Mutating a minibinder against an actinomycete decarboxylase

The surface covered by this binder was a patchwork of helices and loops, with hydrophobic side chains scattered among charged ones. It belonged to 2-oxo-4-hydroxy-4-carboxy-5-ureidoimidazoline decarboxylase from Actinomycetes. All structures and binding effects below were computed, and none should be taken as a measurement.

Target sequence: MQLTTARFDVMPEDEAVALLLDCCSSRTWAHSVVAARPFGSRTVLLATAAAAAENLDGDDLADALSGHPRIGERSEHAASRREQSAVATADTDILDRLAAGNREYEERFGHVYLVRAAGRTAPELLEILERRLGNDPETEKAEMRAALAEITRLRLERIVTETAGSHT

Starting binder, 69 residues: MTPKEFMKMVQKYVLKAIEEGAYEEAIEQLKIWLEEAQEAAEADPENEELWGVVYALEDLLQLARNLAQ

The predicted pose of the binder on its target:
């Protein structure tokens, strides 16, 4: 399912929107990227798409986040039963702290924890999470928007290959 | 295998998956384990340890999904 930027620039609008919605679930974002065609280069397309994603706010940001479901959207009864469970590991390890921190993050900030995981180790991911748990809400919203943009860019990079530089 | 031993094996598996960037593969495996753990817990609903496994797997699955790019 890969395509060139040249193909993306000329494909039917509805098809282009559908591809973009796989990268970020905001219809406003998807339409804004399609409206900016033609891009002419992969670099320009990716930079435009990422910048637009980072600037999402309000309902458009909420739409983007709906593609990243939260744990807390399950039952309150399940959350109550968790407190009664006794499954524990012998030591605090990175995964226990990451999983617990991920849950704490969603409870504190009211939205899913987004982070660019590509190229990072588990200790690095934990350090980022624990730092972000200490942010005030406004700072954290900016961090989350930046992470959304990075994830959106990476997803689009997987779909759009190098421009077909006519002579290749 | 006890629930505690099972979860230690799961955690080792997920740590290796993170090191290798194998998030999609880990998500699929965690889904399988979660389904099996849910069935076991529902068959023995007073067993708090089995529900603990279900919740731990849910937490790890959500983590893996958040980290998948």
């Amino acid at each position: 399912m890969q395509l060139t930027t040249a193909r993306f620039d000329v494909m039917p609008e509805d098809e282009a929107v559908a591809l973009l919605l796989d990268c970020c679930s905001s219809r406003t974002w998807a339409h804004s990227v399609v409206a900016a065609r033609p891009f002419g280069s992969r670099t320009v397309l990716l930079a435009t798409a990422a910048a637009a994603a980072e600037n999402l706010d309000g309902d458009d940001l909420a739409d983007a986040l709906s593609g990243h479901p939260r744990i807390g959207e399950r039952s309150e009864h399940a959350a109550s039963r968790r407190e009664q469970s006794a499954v524990a590991t012998a030591d605090t390890d990175i995964l226990d702290r990451l999983a617990a921190g991920n849950r704490e993050y969603e409870e504190r900030f009211g939205h899913v924890y987004l982070v660019r995981a590509a190229g990072r180790t588990a200790p690095e991911l934990l350090e980022i999470l624990e730092r972000r748990l200490g942010n005030d809400p406004e700072t954290e919203k900016a961090e989350m928007r930046a992470a959304l943009a990075e994830i959106t860019r990476l997803r689009l990079e997987r779909i759009v290959t190098e421009t077909a530089g006519s002579h290749t | 295998m006890t629930p505690k031993e099972f979860m230690k094996m799961v955690q080792k598996y997920v740590l290796k998956a993170i090191e290798e960037g194998a998030y999609e593969e880990a998500i699929e495996q965690l889904k399988i384990w979660l389904e099996e753990a849910q069935e076991a817990a529902e068959a023995d609903p007073e067993n708090e340890e089995l529900w603990g496994v279900v919740y731990a797997l849910e937490d790890l699955l959500q983590l893996a999904r958040n980290l998948a790019q």

At the start, the binder's first helix lay against target L95, D96 and A122, and its second touched target A117. The third helix supplied most of the other contacts, and the short tail reached target V115, R116, I151 and R158. Each variant was built on and compared with the working design, meaning the best sequence up to that point.

1. The binder with Q69N was a stronger predicted hit than the starting design. The terminal glutamine had hydrogen-bonded to the backbone of target V115 and rested against R116 and I151. Asparagine, one methylene shorter, gave up R116 but kept the other two, along with a bond from its own backbone to target R158. The shorter amide may have fitted more comfortably, and Q69N was carried forward.

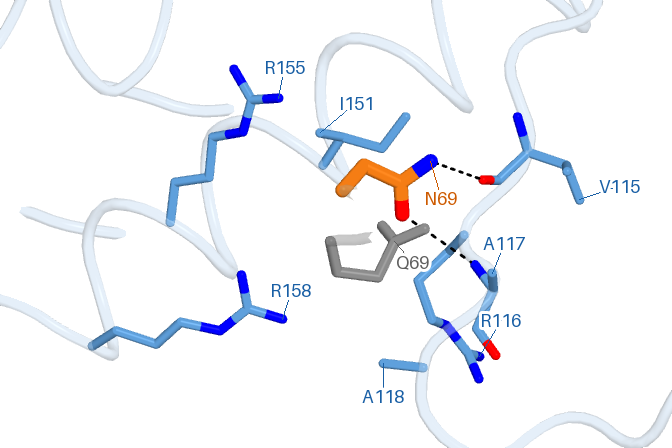
Q69N, with the old side chain in gray, the new one in orange, and target residues including V115, I151 and R158 in blue. Each close-up shows one of several predicted models, with close polar atoms joined by dashes; the text follows the consensus of the predictions, so the two can differ.

2. For E48Y with L63M, the computed binding verdict was strongly unfavorable. Binder E48 had sat near the like-charged target E83, and tyrosine removed that pairing without finding a steady partner. Further along helix 3, methionine at 63 kept target L98 but traded N102 for L95. A flexible chain may have filled that space less well than leucine, though either mutation could have been responsible.

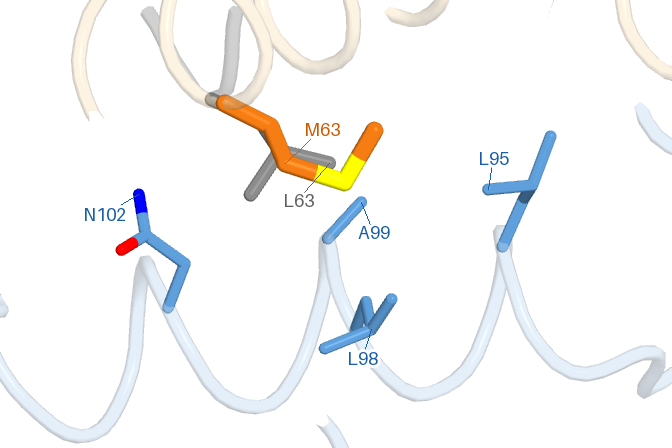
L63M beside target L95, L98, A99 and N102.

3. With M7V and I18Y installed in helix 1, the design was predicted to be an inferior binder. Valine at 7 still met target V87, but tyrosine at 18 only grazed target T121 and A122, whereas isoleucine had sat firmly on A122. The binder shifted, gaining polar contacts elsewhere while its V14 left target L95. The ring was perhaps too bulky for that spot.

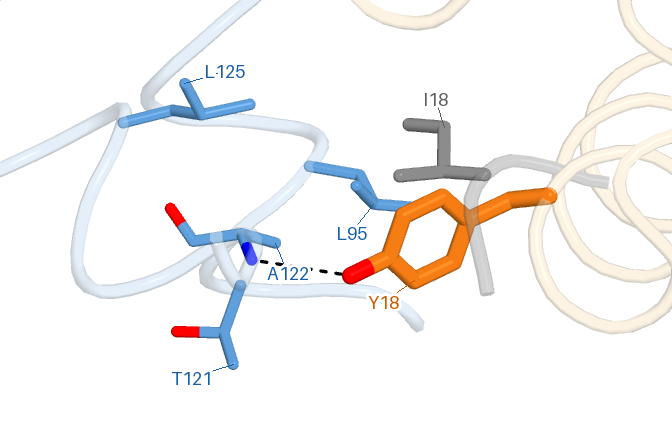
I18Y near target T121, A122 and L125.

4. The short version for Y55Q with E58K: no real change in expected binding. Glutamine at 55 in helix 3 kept target Q84 and picked up A79, losing the tyrosine's contacts with S75 and the H77 backbone. Lysine at 58 settled against target E73, which glutamate had only skimmed. Gains and losses apparently balanced, and neither mutation was kept.

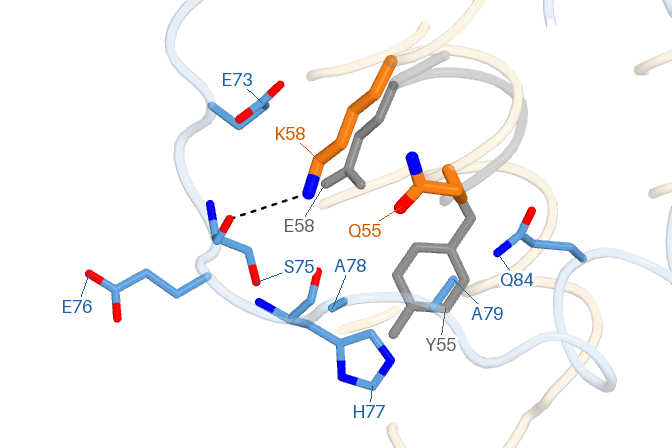
Y55Q and E58K with target E73, S75, H77, A79 and Q84.

5. The binder carrying Q11K and R65Y was modelled as a stronger hit than the working design. Lysine at 11 stayed on target L95 and turned a hydrogen bond with D96 into a salt bridge. Arginine at 65, late in helix 3, had lacked a steady partner, while tyrosine lay against the nonpolar target P69 and I71. Binder E58 also gained a salt bridge to target R82. Both mutations made chemical sense, and they were kept together with the credit unresolved.

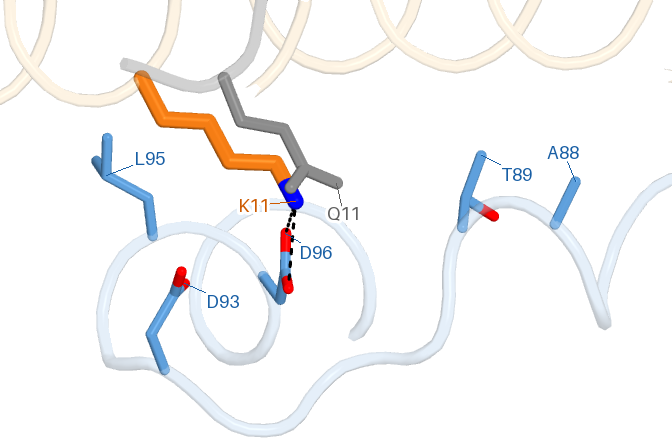
Q11K next to target D93, L95 and D96.

6. Looking at N47S and A64L, the predicted verdict on binding was neutral. Neither loop position 47 nor helix 3 position 64 held a stable target contact before or after, which probably explained the indifference. The working design stayed as it was.

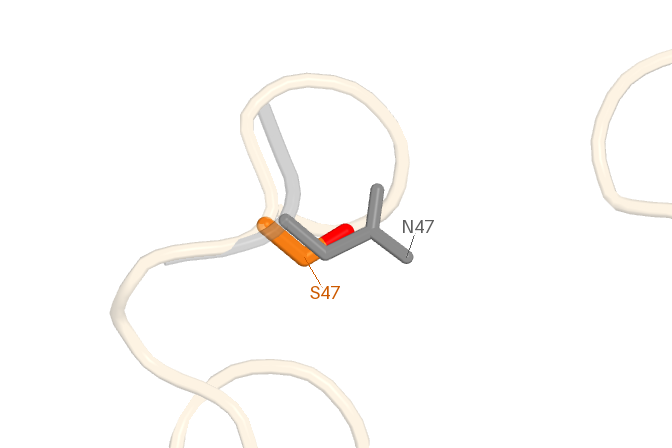
N47S, with no target residue near enough to draw.

7. Once K11N and N66Y were installed, the model gave a far inferior binder. Asparagine at 11 hydrogen-bonded to target T89 but forfeited the D96 salt bridge. Tyrosine at 66 leaned on target V112 in place of the asparagine's hydrogen bond to the Y113 backbone, and the binder moved on the surface. Losing two well-placed polar interactions at once plausibly cost more than the replacements returned.

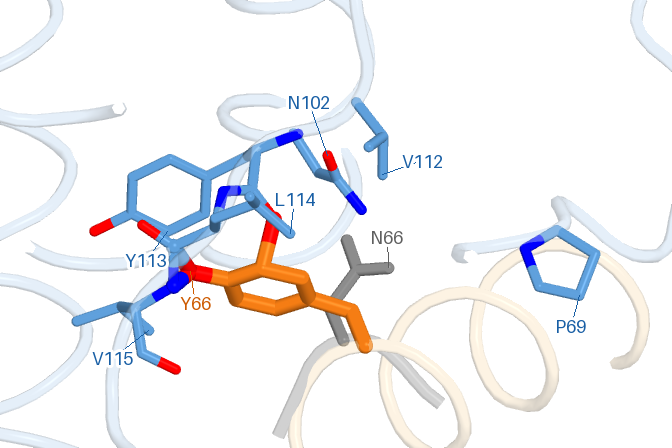
N66Y among target N102, V112, Y113 and V115.

8. In short, L15V with L63F meant much worse predicted binding. Binder residue 15 still touched target L95, and residue 63 still touched target L98, so the contacts did not explain the drop. Valine's weaker helix preference and crowding by phenylalanine were both possibilities.

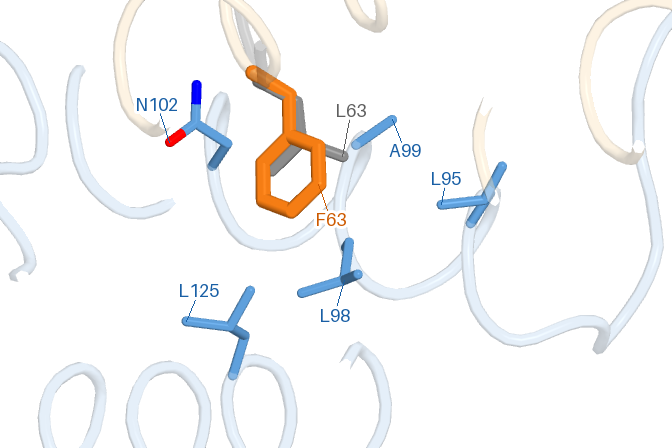
L63F facing target L95, L98, N102 and L125.

9. The binder with L15Q and D59V came out as a far weaker predicted hit than the working design. Its L15 had covered target L95, and its D59 had formed salt bridges with target R82 and R103. The variant could not be placed reliably on the target, so its new contacts were unknown. Putting a polar group on a greasy patch and a greasy group beside arginines may have mismatched both sites.

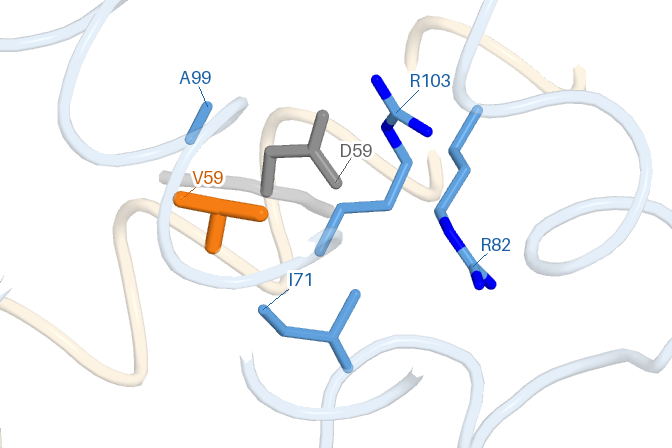
D59V with target I71, R82, A99 and R103.

10. For D59G alone, the modelled binding verdict was neutral. Glycine lost both of the aspartate's salt bridges, but binder Y55 came into contact with target R103 and hydrogen-bonded to it, possibly compensating. The acid therefore looked dispensable. That cast suspicion on L15Q in the previous variant, although valine at 59 need not have behaved like glycine. The working design retained D59.

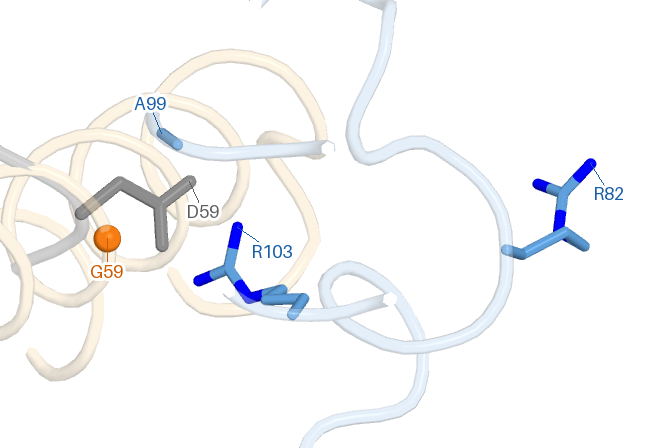
D59G near target R82, A99 and R103.

11. With G52D and Q62I in helix 3, the variant was expected to be an inferior binder. Aspartate at 52 gained a salt bridge to target R81 where glycine had made little contact. Isoleucine at 62 still touched target I71 but could not reproduce the glutamine's hydrogen bonds to the P69 and I71 backbone. Binder E58 also lost its bridge to target R82. The new charge pairing seemingly fell short of covering those losses.

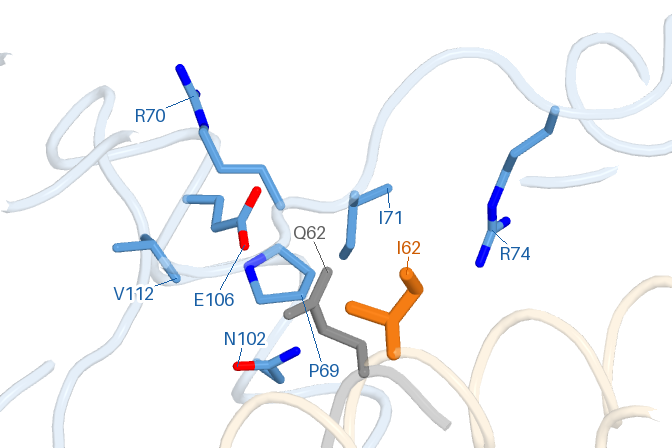
Q62I against target P69, R70 and I71.

12. The brief answer for Y23H with E48M: worse binding was predicted. Tyrosine at 23 in helix 2 had rested on target A117, which the smaller, more polar histidine hardly reached, and binder I18 came off target A122. Methionine at 48 made firmer contact with target S85 than glutamate had. Loosening the hydrophobic edge of the interface may have outweighed that gain.

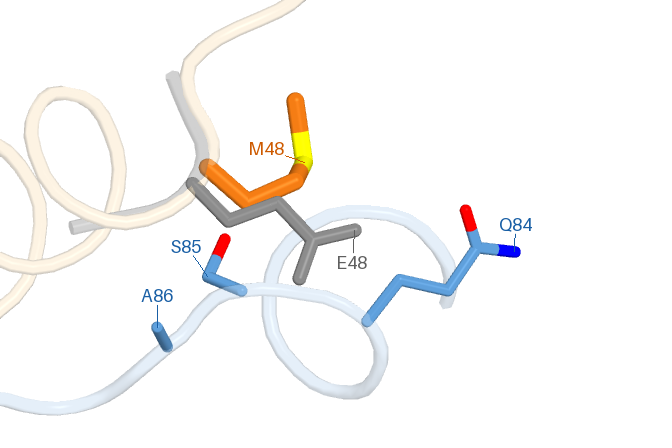
E48M alongside target Q84, S85 and A86.

13. The binder bearing V14W and Q62L was computed to be a weaker hit than the working design. Tryptophan at 14 remained on target L95, but the binder shifted. Leucine at 62 touched target I71 and R74 without the glutamine's bonds to the loop backbone. This echoed Q62I and suggested a need for hydrogen bonding there, though neither replacement was tested alone.

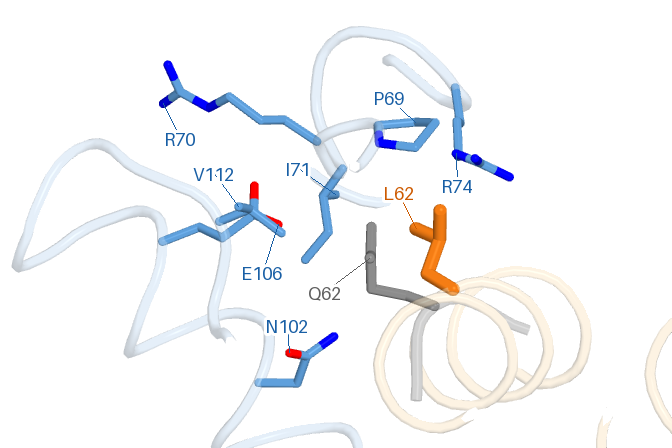
Q62L with target P69, I71 and R74.

14. Looking at L60I and A68N, the predicted binding verdict was favorable. Isoleucine at 60 in helix 3 brushed target L95 and A99, where leucine had held no steady contact, and tail residue 68 only grazed target R155 in either form. Elsewhere, binder D59 gained a salt bridge to target R74 and binder L63 regained target N102, while binder Q62 lost its bond to target P69. The direct contacts offered little explanation. Both mutations joined the working design.

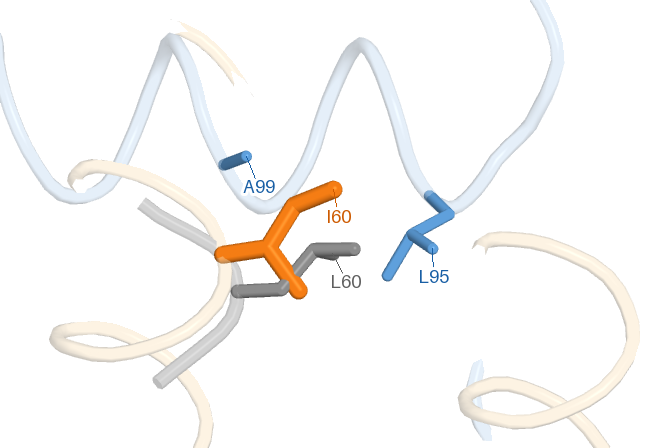
L60I near target L95 and A99.

15. With L63E and Y65W in place, the prediction was for a greatly inferior binder. Tryptophan at 65 preserved the contact with target I71 and added a hydrogen bond to the P69 backbone. Glutamate at 63 lost target N102 and set a charge against the hydrophobic L98. Stripping water from a carboxylate is costly, making L63E the likelier cause, although it was not isolated.

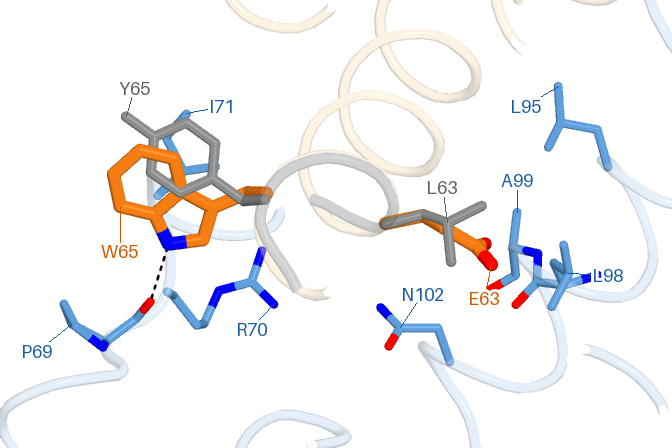
L63E and Y65W with target P69, I71, L98 and N102.

16. The short version for E48F: likely worse binding, according to the model. Glutamate had scarcely reached target Q84, whereas phenylalanine lay against it and bonded through its backbone to target S85. The added contacts did not account for the result, but an aromatic ring may have been poorly suited to this polar rim.

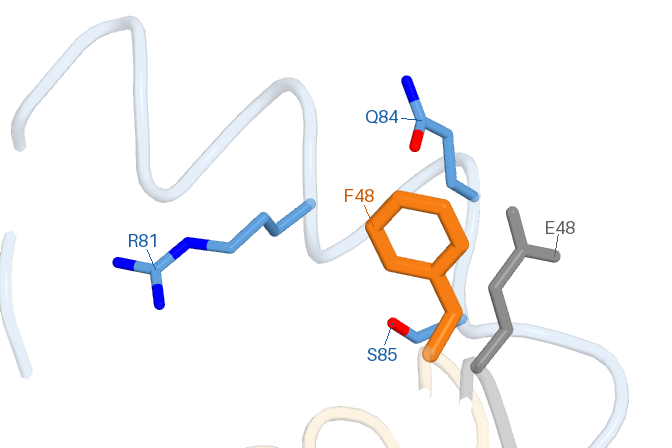
E48F beside target R81, Q84 and S85.

17. The binder with E48R and L67W was predicted to be a hit comparable to the working design. Arginine at 48 stayed peripheral, just skimming target V87. Tryptophan at 67, at the end of helix 3, kept the leucine's contacts with target A117 and L125 and reached L98 too. The site apparently had room for a larger hydrophobe, but the pair was not carried forward.

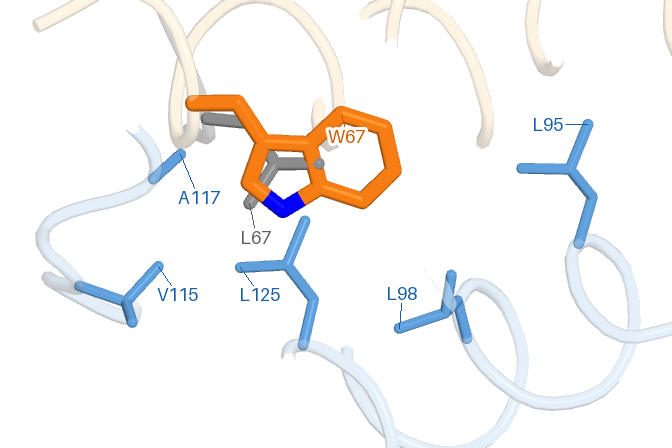
L67W among target L98, A117 and L125.

18. For N69Y, the computed verdict on binding was unfavorable. Asparagine had hydrogen-bonded to the backbone of target V115 and A117. Tyrosine kept target I151 and reached target L114 and the backbone of target A64, but it lost both of those bonds and the main-chain link to target R158. Together with Q69N, this suggested that a compact amide suited the site.

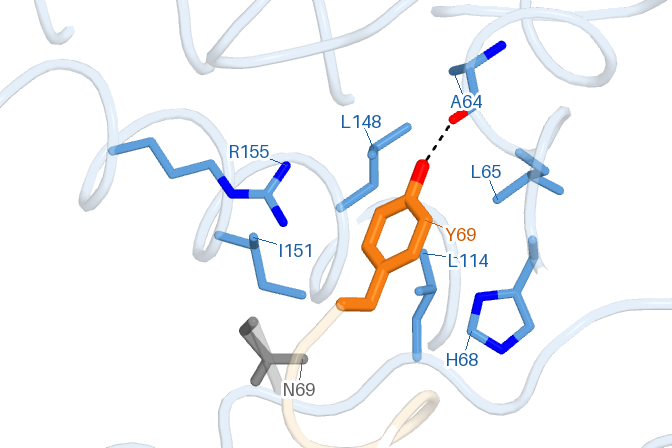
N69Y, with the old binder overlaid on the new pose, near target A64, L114, I151 and R155.

The best design overall was variant 14, which carried Q11K, L60I, R65Y, A68N and Q69N. Its predicted binding was far better than that of the start, and its interface was modelled with confidence.

Final binder: MTPKEFMKMVKKYVLKAIEEGAYEEAIEQLKIWLEEAQEAAEADPENEELWGVVYALEDILQLAYNLNN

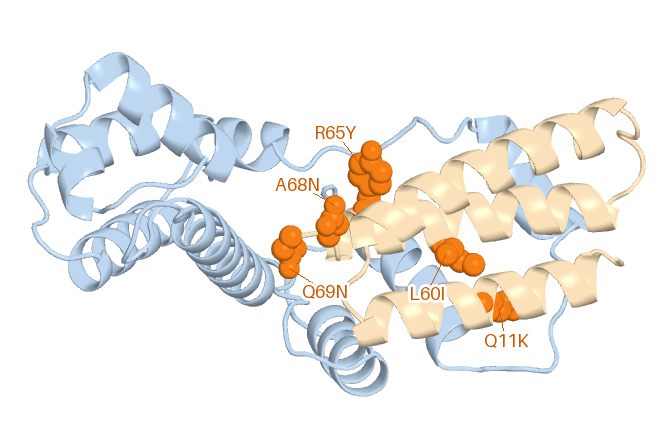
The final complex, with the target in pale blue, the binder in pale orange and side chains that differ from the start as orange spheres.

The predictions favored a hydrophobic center, with binder V14 and L15 on target L95, binder L63 on target L98, and binder I18, Y23 and L67 over target A117, A122 and L125. Leucine was the safest choice at 63, since every variant with methionine, phenylalanine or glutamate there fared far worse, albeit always alongside a second mutation. Binder position 67 appeared more tolerant of bulk.

Around that center, the models preferred amides at binder 62, 66 and 69, able to hydrogen-bond to the target's loop backbone or N102. Asparagine at 69 had the cleanest support. A lysine at 11 facing target D96 and a tyrosine at 65 on target I71 were favored as a pair, as were binder I60 and N68, while the salt bridges of binder D59 seemed optional.

The clearest things to avoid were tyrosine at binder 69 and phenylalanine at 48, where a charged residue seemed more comfortable. Paired mutations also argued, less directly, against aliphatic residues at 62, large rings at 14, 18 and 66, and smaller or more polar replacements at 15 and 23.